# Tuning a minibinder against chemotaxis protein CheW

The target was chemotaxis protein CheW from Alphaproteobacteria.

Target sequence: MTATSELKSASEAEAPAKGGVPLQFISFRVGQEEYAIDIMSVREIKGWTETTELPNQPEFVRGVVNLRGTIVPIFDLGCRFGLGLTKATPTHVVIIVAVNERTIGLLVDAVSDILDVQSDEIKPVPDVDRTIGSEFLAGIIAAQDGMVVLLSLQNLLSRQVIGETSAVAA

Starting binder sequence: PPKSFRDMSKEEKKEYLKEIVEEMRKKFGKNEKLVKKYGRRYLLQEFRYRSGPVYEVINLFDSLVSQ

Here is the predicted structure of the unmutated complex.
Amino acid sequence: MTATSELKSASEAEAPAKGGVPLQFISFRVGQEEYAIDIMSVREIKGWTETTELPNQPEFVRGVVNLRGTIVPIFDLGCRFGLGLTKATPTHVVIIVAVNERTIGLLVDAVSDILDVQSDEIKPVPDVDRTIGSEFLAGIIAAQDGMVVLLSLQNLLSRQVIGETSAVAA
Amino acid sequence: PPKSFRDMSKEEKKEYLKEIVEEMRKKFGKNEKLVKKYGRRYLLQEFRYRSGPVYEVINLFDSLVSQ
């Protein structure tokens, strides 16, 4: 009849392993490089579809799409990084992101992975690499399959980068 | 085209994602890390055809792997 009750609830007590904060990123390929953005900024991922072109825009502004009543500009990241206009196909991907009340689509070659990292695992971008397009780079993550470059969506979406297009001598 | 994740109810998402978990468990057994890794990769490719809210879908998938 005696019930032997010796097991305590050894629930997995959550304690910070380090001083870092857990973060999740989605990684994707543009050309020969892997980039990542904060998954919390991602609203949607969809396959590439043709855009409606806008007059007097930089080449990397591929156009707009009507996403359920919202007009969303599509930025060709490969083109923005100097690789020329992407020859997009149905296998290409558009990542819909939102930062600071702005919503845009990022045309990329493919989505790759979800990265679970601690914030203290993000390394600074070396100065050598920061001379080219460095304003968009926020850090480097050493993933299992190689290095992944973290992008600053805030800088990518800033008025200096996209909001100035209305004054471009088109 | 397949029904998008956006058009699925939460219950429909759960049923679809459970199928993916079971397929990954057939391949990787009880190795939760591998089931999660390759299931996530499969789902990321599915978004080209089943567009929708990535964080919600991935979180739900992860939780089902842990059950």

All structures and binding effects described here came from computation, not measurement.

## Step 1

Substituting Y to R at position 55 seemed to leave predicted affinity intact. In the binder's third helix, both side chains rested against target I39 and M40, and R55 added hydrogen bonds to the backbone of target M40 and V42. Shifts in packing elsewhere may have offset these bonds. The starting design remained the reference, the best design so far.

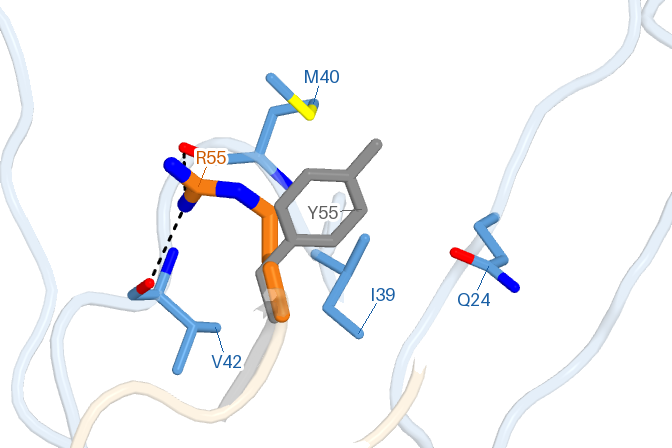
Y to R at position 55, with the old side chain gray, the new one orange, and target Q24, I39, M40 and V42 blue. In every panel, a dashed line is a polar contact in that particular model; a bond that most other predictions lack is treated as absent in the text.

## Step 2

Three substitutions were made: F to L at position 47, P to Y at position 53 and Y to R at position 55. The predicted outcome was better binding, and this variant became the reference.

In the binder's loop, P53 had only grazed target R43, whereas Y53 lay against target E44 and hydrogen-bonded to target R68. Binder V54 gained a backbone hydrogen bond with target R43, binder R55 bonded to the backbone of target I39, and binder L47 kept the contact with target I45. A better-anchored loop is a plausible explanation, though no single substitution can take the credit.

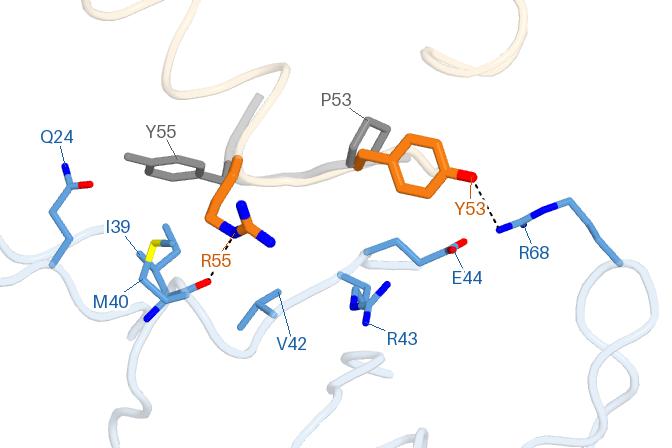
Y to R at position 55 and P to Y at position 53, with target I39, M40, R43, E44 and R68.

## Step 3

Predicted binding after Q to Y at position 45 was worse than that of the reference. Q45, in the binder's second helix, had hydrogen-bonded to the backbone of target V111, while Y45 found no lasting contact. The flexible amide probably reached a backbone group that the rigid ring could not.

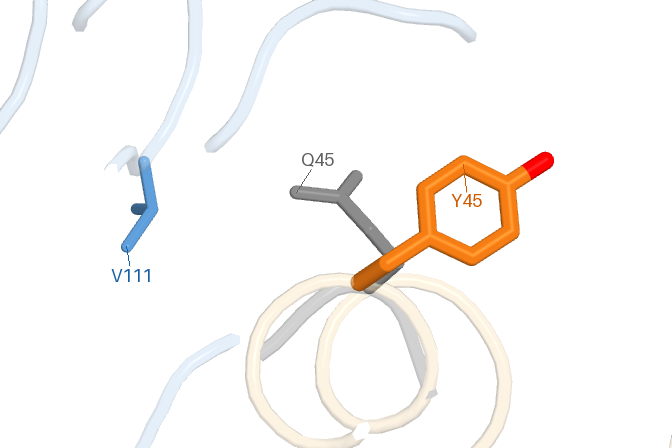
Q to Y at position 45, beside target V111.

## Step 4

When L to N at position 44, S to F at position 51 and I to V at position 58 were introduced, predicted binding was greatly weakened. Binder L44 had rested on target D113 and I114, binder I58 also touched I114, and binder S51 skimmed target I45 and K46. The variant could not be placed reliably, so its contacts are unknown. Reduced hydrophobic cover over target I114 is one possible cause.

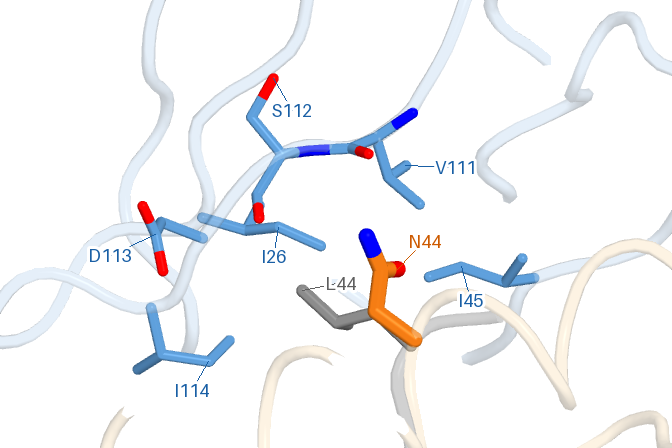
L to N at position 44, overlaid on the earlier design's pose, with target I26, D113 and I114.

## Step 5

The variant carrying I to L at position 58 had far lower predicted affinity than the reference. Both isomers reached target I114 from the binder's third helix, so the contacts do not explain the drop. The position of the side-chain branch may matter to the binder's own packing.

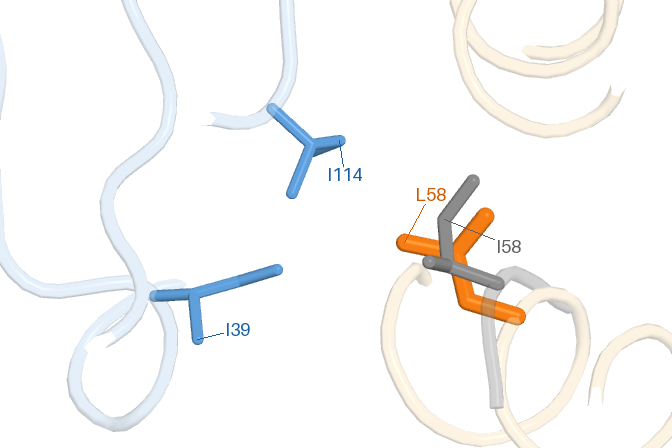
I to L at position 58, near target I39 and I114.

## Step 6

With R to P at position 40, L to I at position 47 and Y to R at position 53 in place, the target was predicted to be engaged far worse than by the reference. No dependable binding arrangement emerged. Binder R40 had leaned on target I114 and formed a salt bridge with target D116. Proline cannot supply that charge and tends to disrupt helices, while binder R53 might repel target R68. Neither effect was separated from the change at binder position 47, next to target I45.

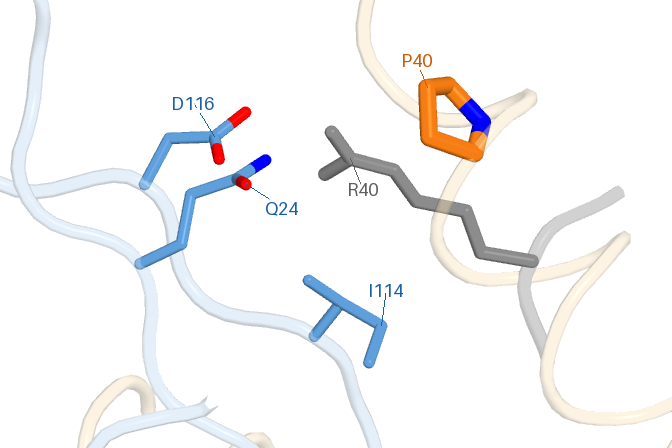
R to P at position 40, overlaid on the earlier design's pose, with target Q24, I114 and D116.

## Step 7

Substituting R to A at position 48 seemed to enhance predicted affinity, and the variant became the reference. This second-helix position kept its backbone hydrogen bond with target G47 and its contact with target V93, but no longer reached target T91. Binder L47 also loosened against target I45. A methyl group apparently sufficed beside the hydrophobic valine, perhaps avoiding the cost of confining a long, charged chain.

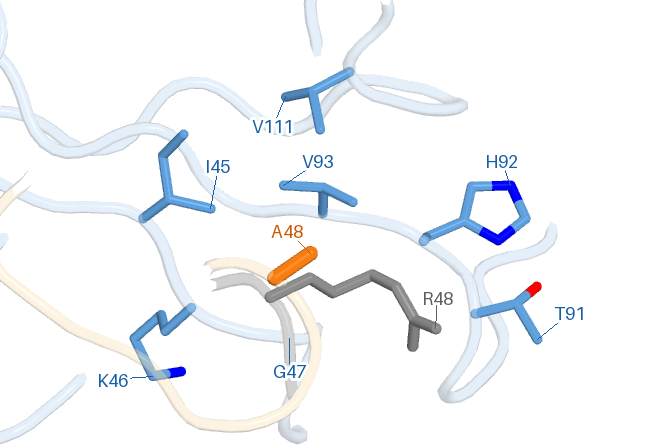
R to A at position 48, with target G47, T91 and V93.

## Step 8

The binder received R to Q at position 6, K to H at position 37 and S to D at position 51. The predicted result was a decline in binding. Binder Q6 replaced a salt bridge to target E44 with a hydrogen bond and lost contact with target R68. Binder H37 gave up the hydrogen bond to target Q144, while binder D51 lay against target K46 as serine had. Weaker polar pairing may account for the combined loss.

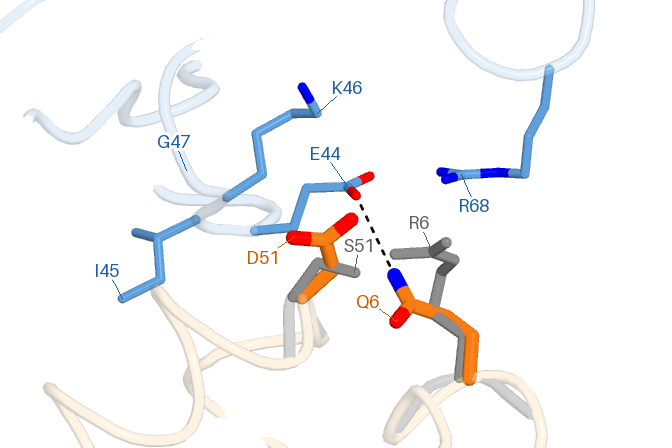
R to Q at position 6 and S to D at position 51, with target E44, K46 and R68.

## Step 9

Computed binding after D to T at position 62 was on par with that of the reference, which was retained. Binder D62 had only brushed target Q24, and T62 made no persistent contact, suggesting that this third-helix position contributed little.

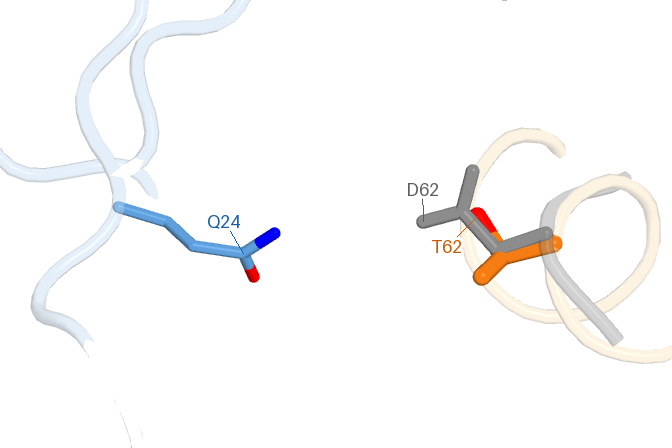
D to T at position 62, near target Q24.

## Step 10

When R to E at position 41, A to R at position 48 and V to I at position 54 entered the reference, predicted binding fell sharply. Binder R41 had formed salt bridges with target D113 and D145, whereas E41 put a negative charge beside that same D113. Binder I54 kept its backbone bond but lost contact with target I39 and E44, and binder R48 undid step 7. Charge repulsion probably contributed, although all three may have mattered.

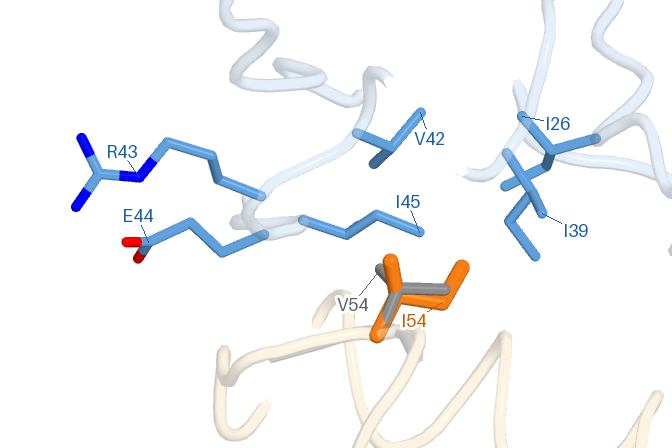
V to I at position 54, with target I39, V42, R43, E44 and I45.

## Step 11

The variant combining R to E at position 6, L to W at position 47 and A to D at position 48 had much lower predicted affinity. Its position on the target was too uncertain to assign contacts. Plausibly, binder E6 repelled target E44, binder D48 was ill suited to hydrophobic target V93, and binder W47 was too bulky beside target I45.

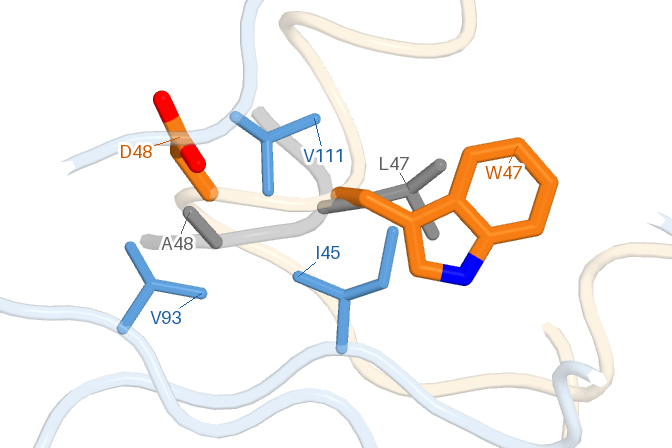
A to D at position 48 and L to W at position 47, with target I45, V93 and V111.

## Step 12

With R to G at position 41, L to M at position 47 and V to M at position 54, modelled engagement of the target was far worse. Binder G41 lost both salt bridges, and binder M47 stayed marginal. Binder V54 had nestled among target I39, V42, E44 and I45, but M54 held no stable contact, and neighbouring R55 lost its bonds to the target backbone. Together with step 10, this suggests a site sized for valine, although both variants also removed binder R41.

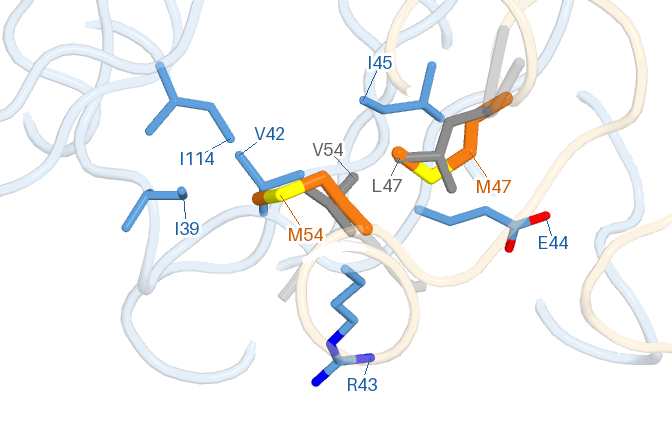
V to M at position 54 and L to M at position 47, with target I39, V42, E44 and I45.

## Step 13

Substituting L to F at position 44 seemed to diminish predicted affinity greatly. The ring kept leucine's contacts with target I26, D113 and I114 and added target I45 and V111. However, binder Q45 lost its hydrogen bond to target V111, and binder R41 no longer lay against target D113. The larger side chain probably displaced its neighbours: touching more residues need not mean fitting better.

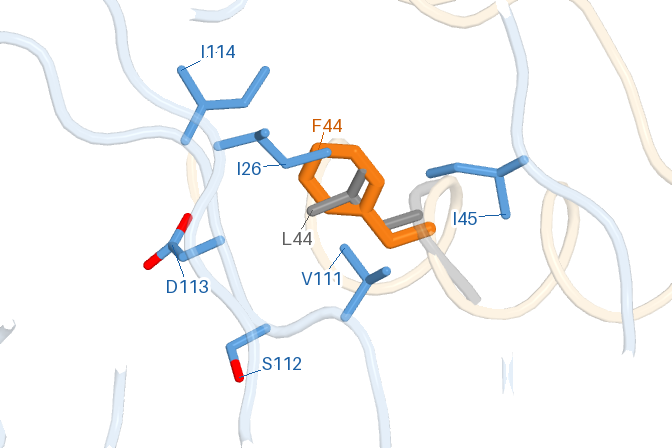
L to F at position 44, with target I26, I45, V111, D113 and I114.

## Step 14

The substitutions were L to W at position 44, L to E at position 47 and Y to K at position 53. The predicted outcome was a steep decline in binding, without a trustworthy model of the complex. Binder W44 may have crowded the patch around target I26 and I114. Binder E47 would bring charge near target I45, and binder K53 removed the ring that had met target E44 and R68.

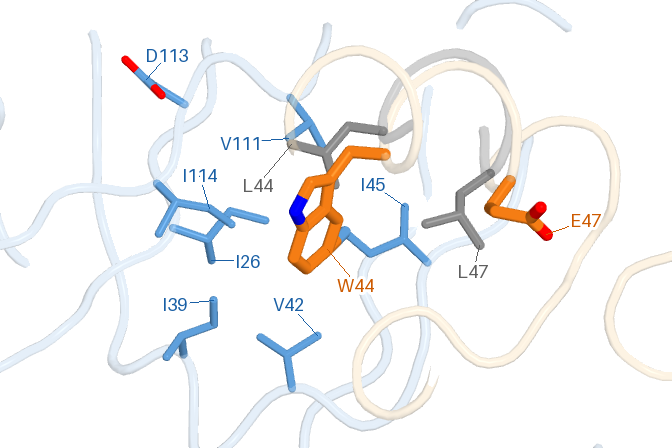
L to W at position 44 and L to E at position 47, with target I26, I45, D113 and I114.

## Step 15

Predicted binding after R to Y at position 55 was worse than that of the reference. Binder Y55 still touched target M40, but lost the packing against target I39 and the hydrogen bonds to the backbone of target I39 and V42. Because the opposite exchange was neutral in step 1, arginine's advantage probably depended on the other substitutions acquired since.

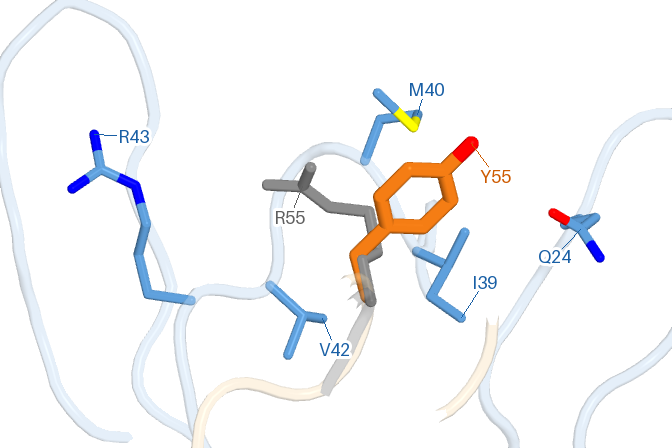
R to Y at position 55, with target I39, M40 and V42.

## Step 16

When A to R at position 48, Y to P at position 53 and D to N at position 62 were introduced, predicted binding was weakened. Binder P53 gave up the contacts with target E44 and R68, binder R48 added none beyond alanine's, and binder N62 remained at the fringe near target Q24. The two reversions are likelier causes than the peripheral change.

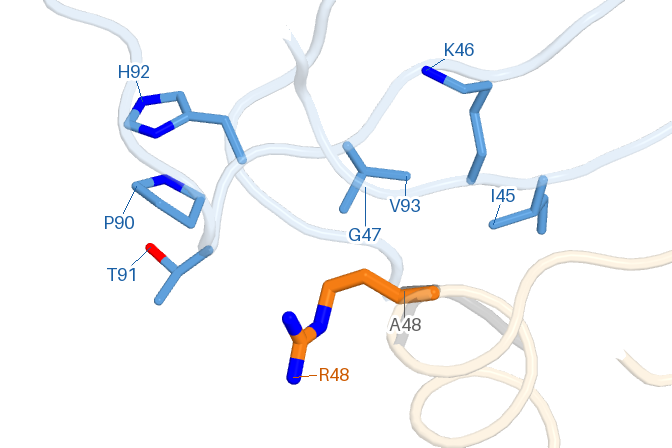
A to R at position 48, with target G47, T91 and V93.

## What CheW wants from a binder

The best design came from step 7. It carried F to L at position 47, R to A at position 48, P to Y at position 53 and Y to R at position 55. It was predicted to bind far better than the start, with a confidently modelled interface.

Final binder sequence: PPKSFRDMSKEEKKEYLKEIVEEMRKKFGKNEKLVKKYGRRYLLQELAYRSGYVREVINLFDSLVSQ

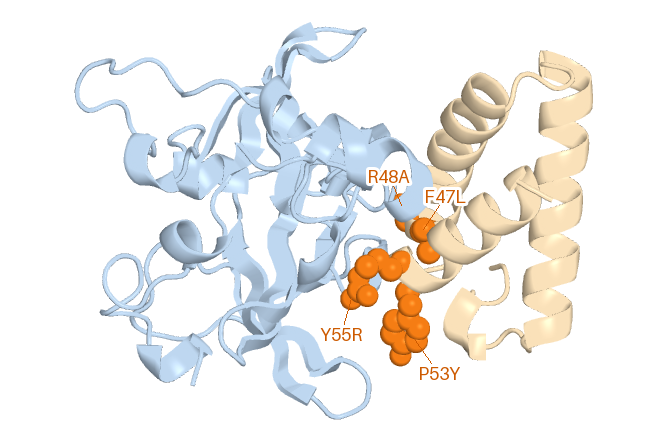
The final complex, with the target pale blue, the binder pale orange and the side chains that differ from the start as orange spheres.

On the binder's second helix, the predictions favor positive R40 and R41 facing target D116, D113 and D145. They also favor a medium-sized hydrophobic L44 against target I26 and I114, an amide at Q45 for the backbone of target V111, and a small A48 beside target V93.

Further along, binder A48, G52 and V54 paired backbone to backbone with target G47, I45 and R43. The favored binder supports this pairing with an aromatic Y53, a compact V54 and a hydrogen-bonding R55. It keeps I58, along with R6 and K37 for target E44 and Q144.

The predictions argue most directly against aromatic rings at binder positions 44 and 45, arginine at 48 and leucine at 58. Less certainly, because the evidence came from combined substitutions, they discourage acidic residues facing the target's acids, proline or glycine in the second helix, and larger side chains at position 54.